Client: The target is the cell division protein SepF from unclassified Candidatus Altiarchaeales, and the binder is a nanobody.
Target sequence: MVWKKLIGKAEEEEEEEEIDIEAYLSELDIREGKIIEREDIVYVKAIDISGEDNLEEVKAELNKNNIVVANVKNILSDKLILREIVDKLKNMCAEIGGDLGRISEYKILVVPSGMRIVHRA
Starting nanobody sequence: QVQLQESGGGLVQAGGSLRLSCAASGRTFSISTMGWYRQAPGKERELVATITSDGSTSYADSVRGRFTIARDNAKNTVYLQMNSLNPEDTAVYYCNAVQDGPDPLSFRFYWGQGTQVTVSS

Predicted complex (target, then binder):
Amino acid sequence: MVWKKLIGKAEEEEEEEEIDIEAYLSELDIREGKIIEREDIVYVKAIDISGEDNLEEVKAELNKNNIVVANVKNILSDKLILREIVDKLKNMCAEIGGDLGRISEYKILVVPSGMRIVHRA
Amino acid sequence: QVQLQESGGGLVQAGGSLRLSCAASGRTFSISTMGWYRQAPGKERELVATITSDGSTSYADSVRGRFTIARDNAKNTVYLQMNSLNPEDTAVYYCNAVQDGPDPLSFRFYWGQGTQVTVSS
Repeated sequence: MVWKKLIGKAEEEEEEEEIDIEAYLSELDIREGKIIEREDIVYVKAIDISGEDNLEEVKAELNKNNIVVANVKNILSDKLILREIVDKLKNMCAEIGGDLGRISEYKILVVPSGMRIVHRA
Repeated sequence: QVQLQESGGGLVQAGGSLRLSCAASGRTFSISTMGWYRQAPGKERELVATITSDGSTSYADSVRGRFTIARDNAKNTVYLQMNSLNPEDTAVYYCNAVQDGPDPLSFRFYWGQGTQVTVSS
């Protein structure tokens, strides 16, 4: 019974974690410090926010002139931490002249200088 | 919604002075920070000065000692007194305001349309 349970789990994990060999090799290049990003492309990066390290990641992307979708789902239950994190995002945007706005219950769009978020209806 | 309206821009000779004003109208409760930004042709928008509702100020190094930000909380109006202007101060100046809400995700950033300041040599 344990063996069949482990096989079932492995099948689910393999389906959820099936890895394209080219995607895997790309991640190995990143881990070896070979960052393959083009400066002529503006990237939209989704970043899960759980603490200060993620905010530093957001700031780095904004300084590269990239757009960030900050996902705060993991901290929704702690309103004190959530307010602290959102206040830091607001200050970060103010310092660079960017913009930010809520686009869903737990996602904040954060854009660098030169962009503005427009809300229509 | 909050609307921001800048005024006071124009043409001035080097060494001269200008005073910019930005009035917030509409639902202006809980405006925590107001500020001025500028963008010269071909350059990124940069922070010039900020002021919090309790009167704490911050200035870019390039304008410290020459520019003074002030705020009238009763009128929800921010001012930028610009003295000893030089041609490098030529830019579009933008007003910014941050509105806090009771919910951490209920914040809003607002931007004015900008006012042109041109300093001739």
Every structure here, and every gain, loss or lack of change, is a computed estimate and not a laboratory measurement.

Client: Counting residues straight along each chain, take L105D + F109L, both in CDR3, the nanobody's third binding loop. What is the expected affinity change for this variant of the starting design?

Consultant: A large decrease is predicted, so the starting design remains the best design so far. In it, the binder's Leu105 packs against the target's Val72, Leu82, Arg102 and Ile108, while the binder's Phe109 packs against Lys90 and Leu100. The model cannot place the variant reliably, so its new contacts are unknown. A charged Asp probably suits the mostly hydrophobic surface under Leu105 poorly, but with two replacements made together, neither can be blamed alone.

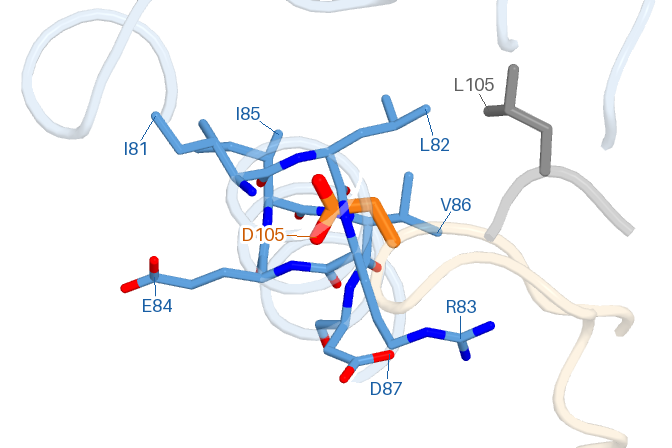
L105D laid onto the earlier design's pose, with the old side chain in gray, the new one in orange and target residues including Leu82, Arg83 and Val86 in blue. Here and below, any dashes link polar atoms that lie close in one sampled model; the text follows the consensus of the predictions, so the two can differ.

Client: Next, D103Q + F107L, again in CDR3. Is this pair predicted to be deleterious to binding of the target?

Consultant: Yes, strongly deleterious by prediction, and neither replacement is kept. The binder's Asp103 forms a salt bridge with the target's Arg102, and the binder's Phe107 packs against Val86, Lys90, Leu100 and Ile108. No dependable arrangement emerges for Gln103 or Leu107. Gln has no charge with which to keep the salt bridge, which may contribute, though the pair doesn't separate that from the loss of the aromatic ring.

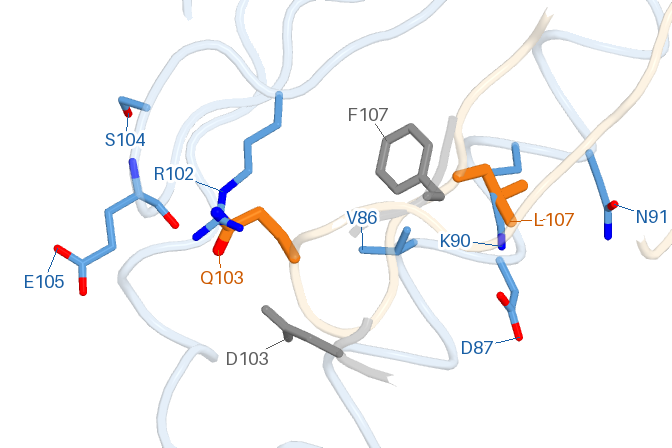
F107L and D103Q laid onto the earlier design's pose, near target residues Val86, Lys90 and Arg102.

Client: Now P104Q + F107D on the starting design. Rate it as positive, negative or null for predicted affinity.

Consultant: Negative, most likely, and by a wide margin; the best design so far is unchanged. The binder's Pro104 packs against the target's Leu82 and Arg83, next to the area Phe107 covers. The variant's contacts can't be read with any confidence. An acid at 107 would probably sit badly among Val86, Leu100 and Ile108, even with Lys90 close by, but the share due to P104Q is unknown.

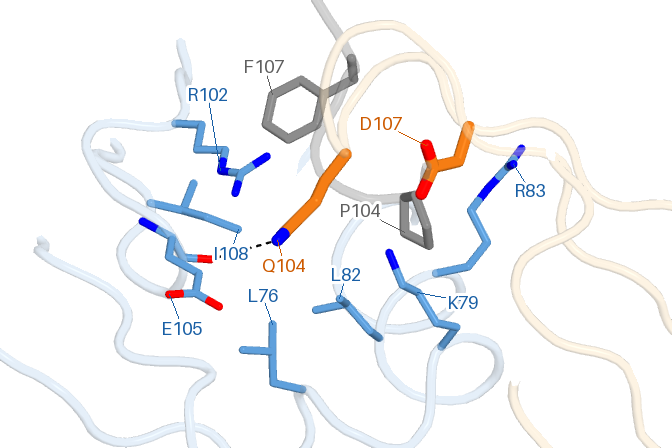
P104Q and F107D, near target residues Leu82, Arg83 and Ile108.

Client: What about three CDR3 replacements at once, P102R + S106I + F109Q? Predict the consequence for target engagement.

Consultant: Probably much weaker engagement, so all three are dropped. The binder's Pro102 makes a hydrogen bond to the target's Arg83 through its own backbone, Ser106 only grazes Arg102, and Phe109 packs against Lys90 and Leu100. What replaces those contacts is unclear, because the modelled interface is not trustworthy. One plausible problem is the new Arg102 on the binder, whose positive charge would lie near the target's Arg83. The other two replacements could matter just as much.

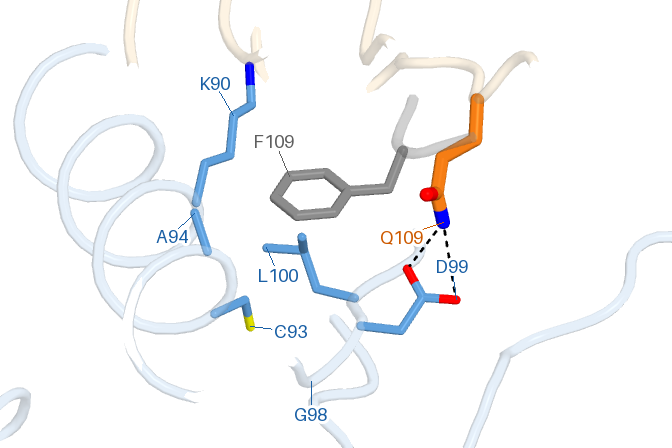
F109Q, near target residues Lys90, Ala94 and Leu100.

Client: Consider L105Y by itself. Good idea or bad idea for predicted binding?

Consultant: Bad idea; predicted binding drops sharply, and Leu105 stays. With a single replacement, the result belongs to this position. Leu105 packs against the target's Val72, Leu82, Arg102 and Ile108, whereas Tyr105 gets no convincing placement. Tyr is larger than Leu and carries a polar hydroxyl, so it probably doesn't fit the space Leu fills.

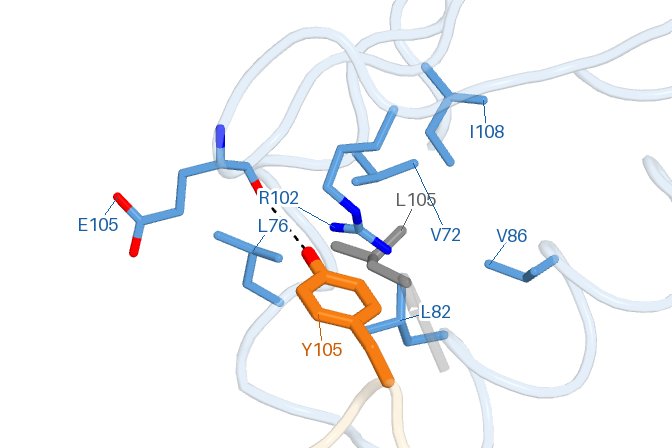
L105Y, near target residues Val72, Leu82, Arg102 and Ile108.

Client: And L105Q, a side chain closer to Leu in size? Tell me whether the variant is predicted to gain or lose affinity for the target.

Consultant: It loses affinity by a large predicted margin, and the best design so far still has Leu105. The same packing against the target's Val72, Leu82, Arg102 and Ile108 is at stake, and the model finds no settled substitute for it. Here polarity is the likelier trouble: Gln brings an amide to a place where Leu offers only hydrocarbon.

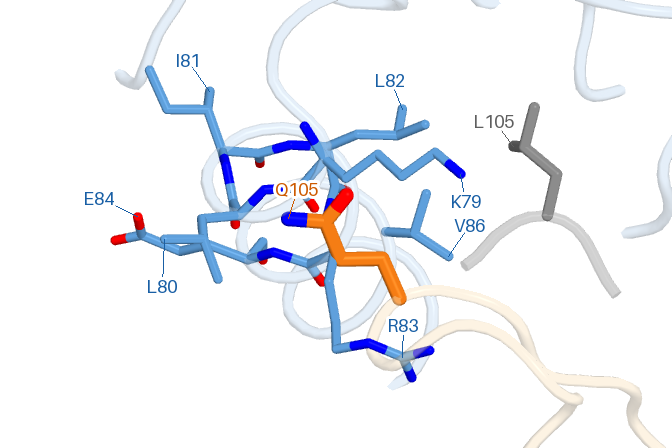
L105Q laid onto the earlier design's pose, near target residues Leu82, Arg83 and Val86.

Client: Move to the early part of CDR3, with D100G alone. What is the expected affinity change for this variant?

Consultant: A large decrease, by prediction, so Asp100 is retained. The binder's Asp100 forms a salt bridge with the target's Lys90. Gly has no side chain able to reach that lysine, which probably explains at least part of the drop. The variant's own interface is too uncertain to describe.

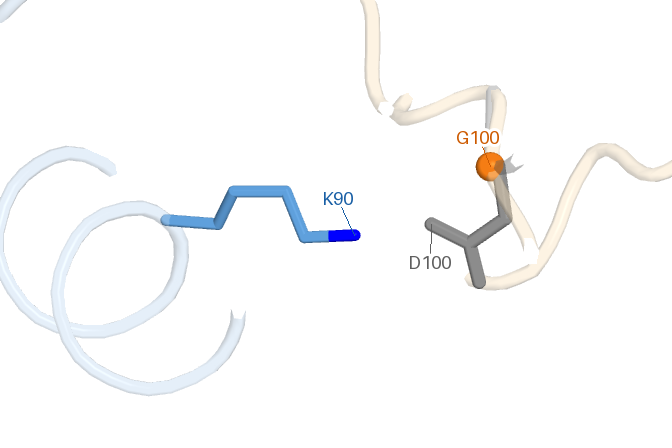
D100G laid onto the earlier design's pose, near target residue Lys90.

Client: Then V98T + L105V + F109Y, three fairly conservative replacements in CDR3. Is the combination predicted to be deleterious to binding?

Consultant: Yes, markedly deleterious in the prediction, and none is carried forward. The binder's Val98 just brushes the target's Lys90, while Leu105 and Phe109 make the broader contacts already described. The model gives no firm picture of the replacements. Val is shorter than Leu and may fill the space at 105 less well, but nothing here isolates it from the other two.

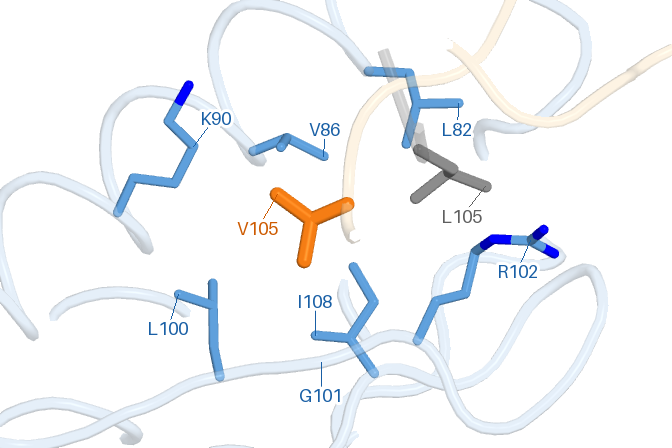
L105V, near target residues Leu82, Val86, Arg102 and Ile108.

Client: Try P104Q + L105Y, neighbours in the same loop. Rate the pair as positive, negative or null for predicted affinity.

Consultant: Negative, most likely, and strongly so; Pro104 and Leu105 both remain. Pro104 packs against the target's Leu82 and Arg83, and Leu105 shares Leu82 while also covering Val72, Arg102 and Ile108. No credible new contacts are available. Since L105Y alone is already predicted to be far weaker, it may account for the result, which leaves the effect of P104Q open.

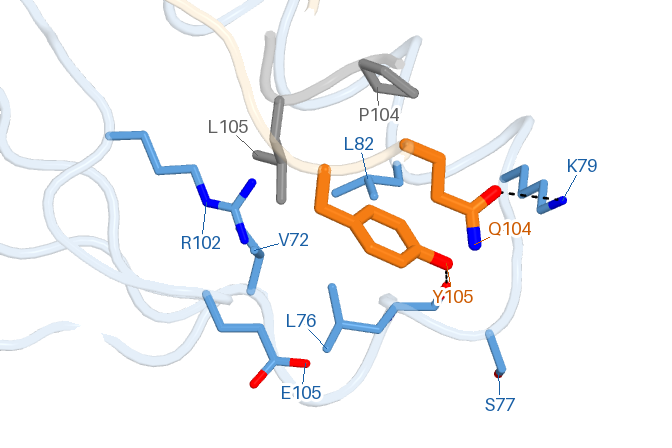
L105Y and P104Q, near target residues Val72, Leu82 and Arg102.

Client: Back to position 100, this time with D100Q alone. Predict the consequence for target engagement.

Consultant: Probably stronger engagement, so D100Q is kept and this variant becomes the best design so far. The salt bridge from Asp100 to the target's Lys90 gives way to a hydrogen bond from Gln100 to the same lysine. Elsewhere, the binder's Phe109 now also packs against Asp99, and its Trp111 hydrogen-bonds to the backbone of Gly98. Against that, Tyr37 loses its packing on Gly97, Arg45 its backbone hydrogen bond to Ser113, and Tyr94 its packing on Arg116. Gln can evidently still reach Lys90 in the model, but these mixed changes don't show why it is preferred to Asp.

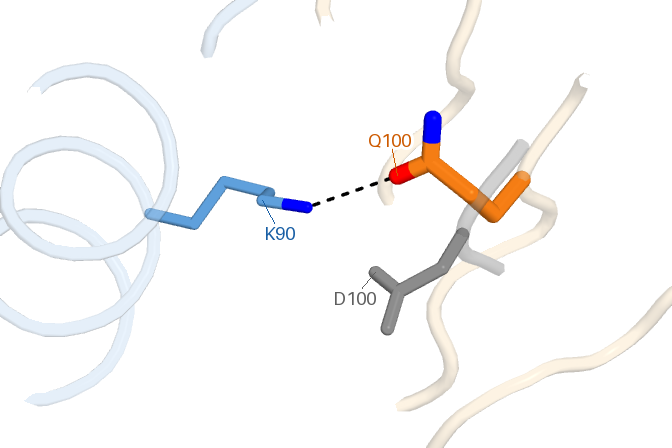
D100Q, near target residue Lys90.

Client: On that design, take D103A + S106A + F107R. Good idea or bad idea for predicted binding?

Consultant: Bad idea; predicted binding falls heavily, and the design with Gln100 stands. In that design the binder's Asp103 merely skims the target's Arg102, Ser106 hydrogen-bonds to Arg102, and Phe107 packs against Val86, Lys90, Leu100 and Gly101. The replacements have no reliable modelled position. Arg107 would bring a positive charge close to Lys90, a likely source of repulsion, though the two Ala replacements may also contribute.

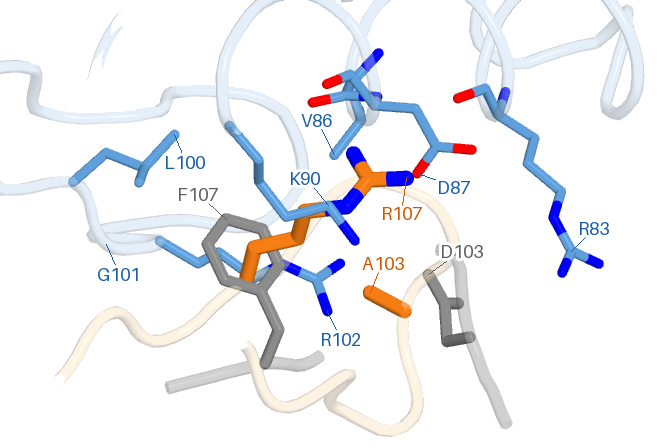
F107R and D103A laid onto the earlier design's pose, near target residues Val86, Lys90, Leu100 and Arg102.

Client: Now D103S + P104T + F107W, which keeps an aromatic side chain at 107. Is the variant predicted to gain or lose affinity for the target?

Consultant: It loses affinity, again by a large predicted margin, and all three are discarded. Before the change, Asp103 has only slight contact with the target's Arg102, Pro104 packs against Leu82 and Arg83, and Phe107 covers Val86, Lys90, Leu100 and Gly101. The variant's pose is too doubtful to compare. Trp is bulkier than Phe and may be too large here, but the three replacements can't be told apart.

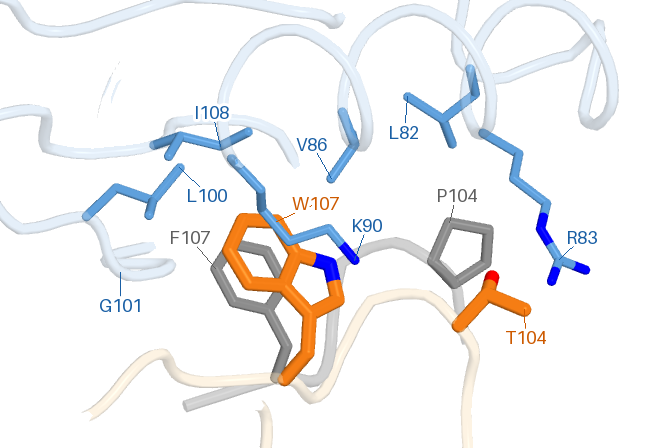
F107W and P104T laid onto the earlier design's pose, near target residues Leu82, Val86, Lys90 and Leu100.

Client: Test position 107 alone, then, with F107N. What is the expected affinity change?

Consultant: A large decrease is predicted, and Phe107 stays in the best design so far. This time the effect can be assigned to the one position. Phe107 packs against the target's Val86, Lys90, Leu100 and Gly101; the model finds no secure equivalent for Asn107. A small, polar side chain probably can't replace the hydrophobic surface of the ring.

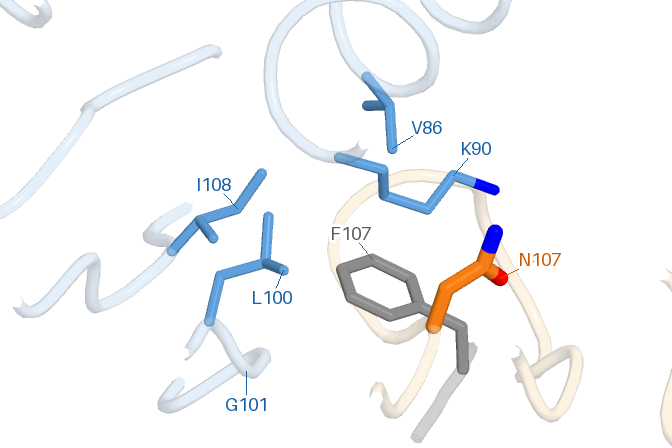
F107N laid onto the earlier design's pose, near target residues Val86, Lys90, Leu100 and Ile108.

Client: Next, S30G + S106D + F109L, with position 30 in CDR1 and the others in CDR3. Is this combination predicted to be deleterious to binding of the target?

Consultant: No; it is predicted to be advantageous, and all three replacements are carried forward in the new best design so far. Residue 30 has no steady contact with the target before or after. At 106, Ser's hydrogen bond to the target's Arg102 becomes a salt bridge from Asp, a natural pairing of opposite charges that may help. Leu109 keeps only the packing on Leu100, where Phe109 also touched Lys90, Cys93, Ala94 and Asp99. Elsewhere, the binder's Arg45 gains hydrogen bonds to the backbones of Gly97 and Met115, and Asp103 gains a salt bridge with Lys79, while Trp111 loses its contacts with Gly97 and Gly98. The gain belongs to the group, not to any one replacement.

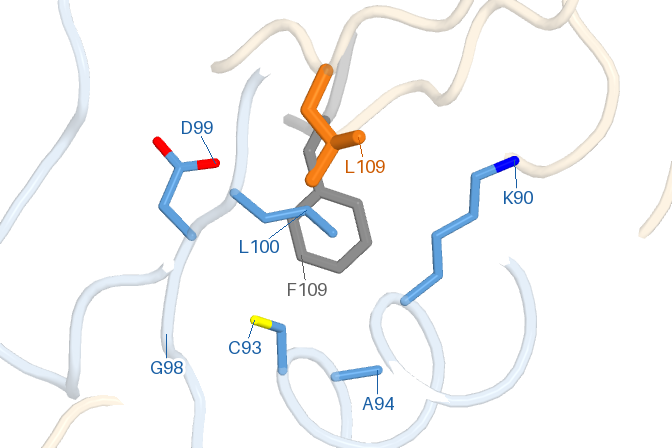
F109L, near target residues Lys90, Ala94, Asp99 and Leu100.

Client: With that as the base, consider F107Y, which adds only a hydroxyl to the ring. Rate it as positive, negative or null for predicted affinity.

Consultant: Negative, most likely, and by a wide margin, so Phe107 is retained. It packs against the target's Val86, Lys90, Leu100, Gly101 and Ile108, and Tyr107 has no dependable modelled placement. As the ring itself is preserved, the added polar hydroxyl is the probable culprit in this mostly hydrophobic setting.

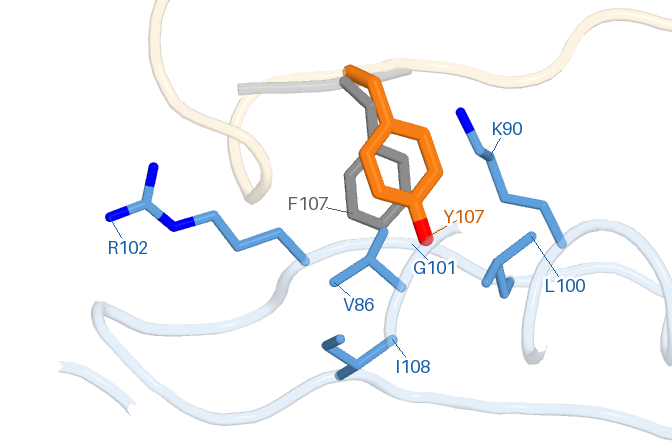
F107Y, near target residues Val86, Lys90, Leu100 and Ile108.

Client: What of P104D + R108P, both in CDR3? Predict the consequence for target engagement.

Consultant: Probably much weaker engagement, and neither replacement is adopted. Pro104 packs against the target's Lys79, Leu82 and Arg83, and the binder's Arg108 packs against His119. The variant's interface can't be modelled with confidence. An acid near Lys79 and Arg83 might look attractive on charge alone, so the known contacts don't explain the result, nor do they show which replacement matters more.

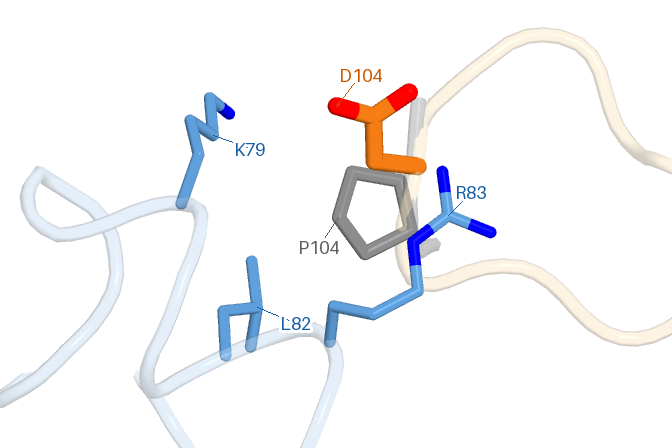
P104D laid onto the earlier design's pose, near target residues Lys79, Leu82 and Arg83.

Client: Take V98L + D103Y on the same base. Good idea or bad idea for predicted binding?

Consultant: Good idea; predicted affinity rises, and both replacements are kept. Val98 barely reaches the target's Lys90, whereas Leu98 packs against it. Asp103 gives up its salt bridge with Lys79, and Tyr103 packs against both Lys79 and Leu82 instead. The binder's Leu109 also gains packing on Asp99. The larger side chains probably help by covering more of the target, but the two replacements are not separated.

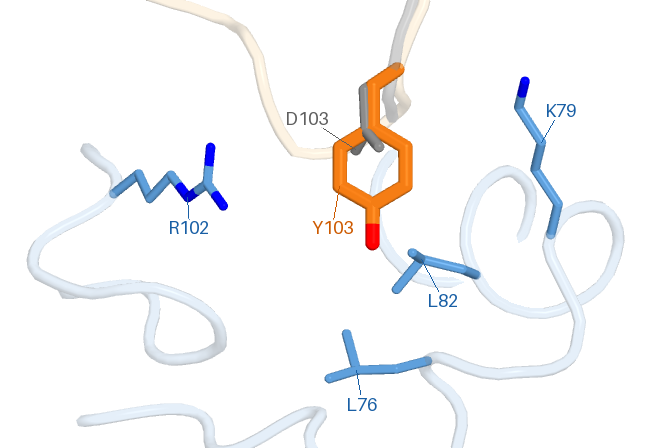
D103Y, near target residues Lys79, Leu82 and Arg102.

Client: Which design is the overall best, and how does it compare with the start?

Consultant: It is the variant just described, which carries S30G + V98L + D100Q + D103Y + S106D + F109L. It is predicted to be far better than the starting design, with a confidently modelled interface.
Final nanobody sequence: QVQLQESGGGLVQAGGSLRLSCAASGRTFGISTMGWYRQAPGKERELVATITSDGSTSYADSVRGRFTIARDNAKNTVYLQMNSLNPEDTAVYYCNALQQGPYPLDFRLYWGQGTQVTVSS

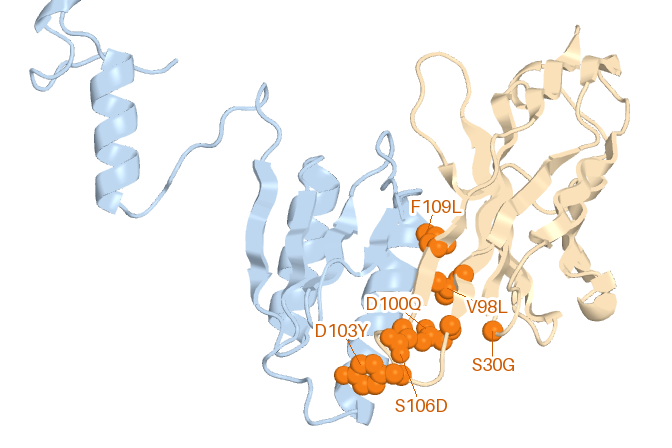
The whole final complex, with the target in pale blue, the binder in pale orange and the side chains that differ from the start as orange spheres.

Client: So what does this target want from a binder?

Consultant: The predictions favor a hydrophobic centre in CDR3 with polar or charged contacts around it. Position 107 wants Phe, set against the target's Val86, Lys90, Leu100 and Ile108: Asn and Tyr are each predicted to be far weaker alone, and Leu, Asp, Arg and Trp appear only in losing combinations. Position 105 wants Leu, against Val72, Leu82, Arg102 and Ile108. Tyr and Gln lose there on their own, while the evidence against Asp and Val comes from combinations.

Position 100 needs a polar side chain that reaches Lys90; Gln is favored over Asp, and Gly is best avoided. At 106, Asp suits Arg102, and at 98 and 103, Leu and Tyr add packing on Lys90, Lys79 and Leu82. Those three choices arrive in groups, so their individual value is less certain.

Keeping Pro104 is the safer course, since Gln, Thr and Asp occur only in losing combinations. Leu109 works in the final design but also appears in a losing pair with L105D, so its merit depends on context or company. The framework contributes too: Tyr37 packs on Gly97, Arg45 hydrogen-bonds to the backbones of Gly97 and Met115, and Trp111 contacts Asp99 and Arg116. No variant tests those framework positions, so leaving them alone is a precaution, not a demonstrated need.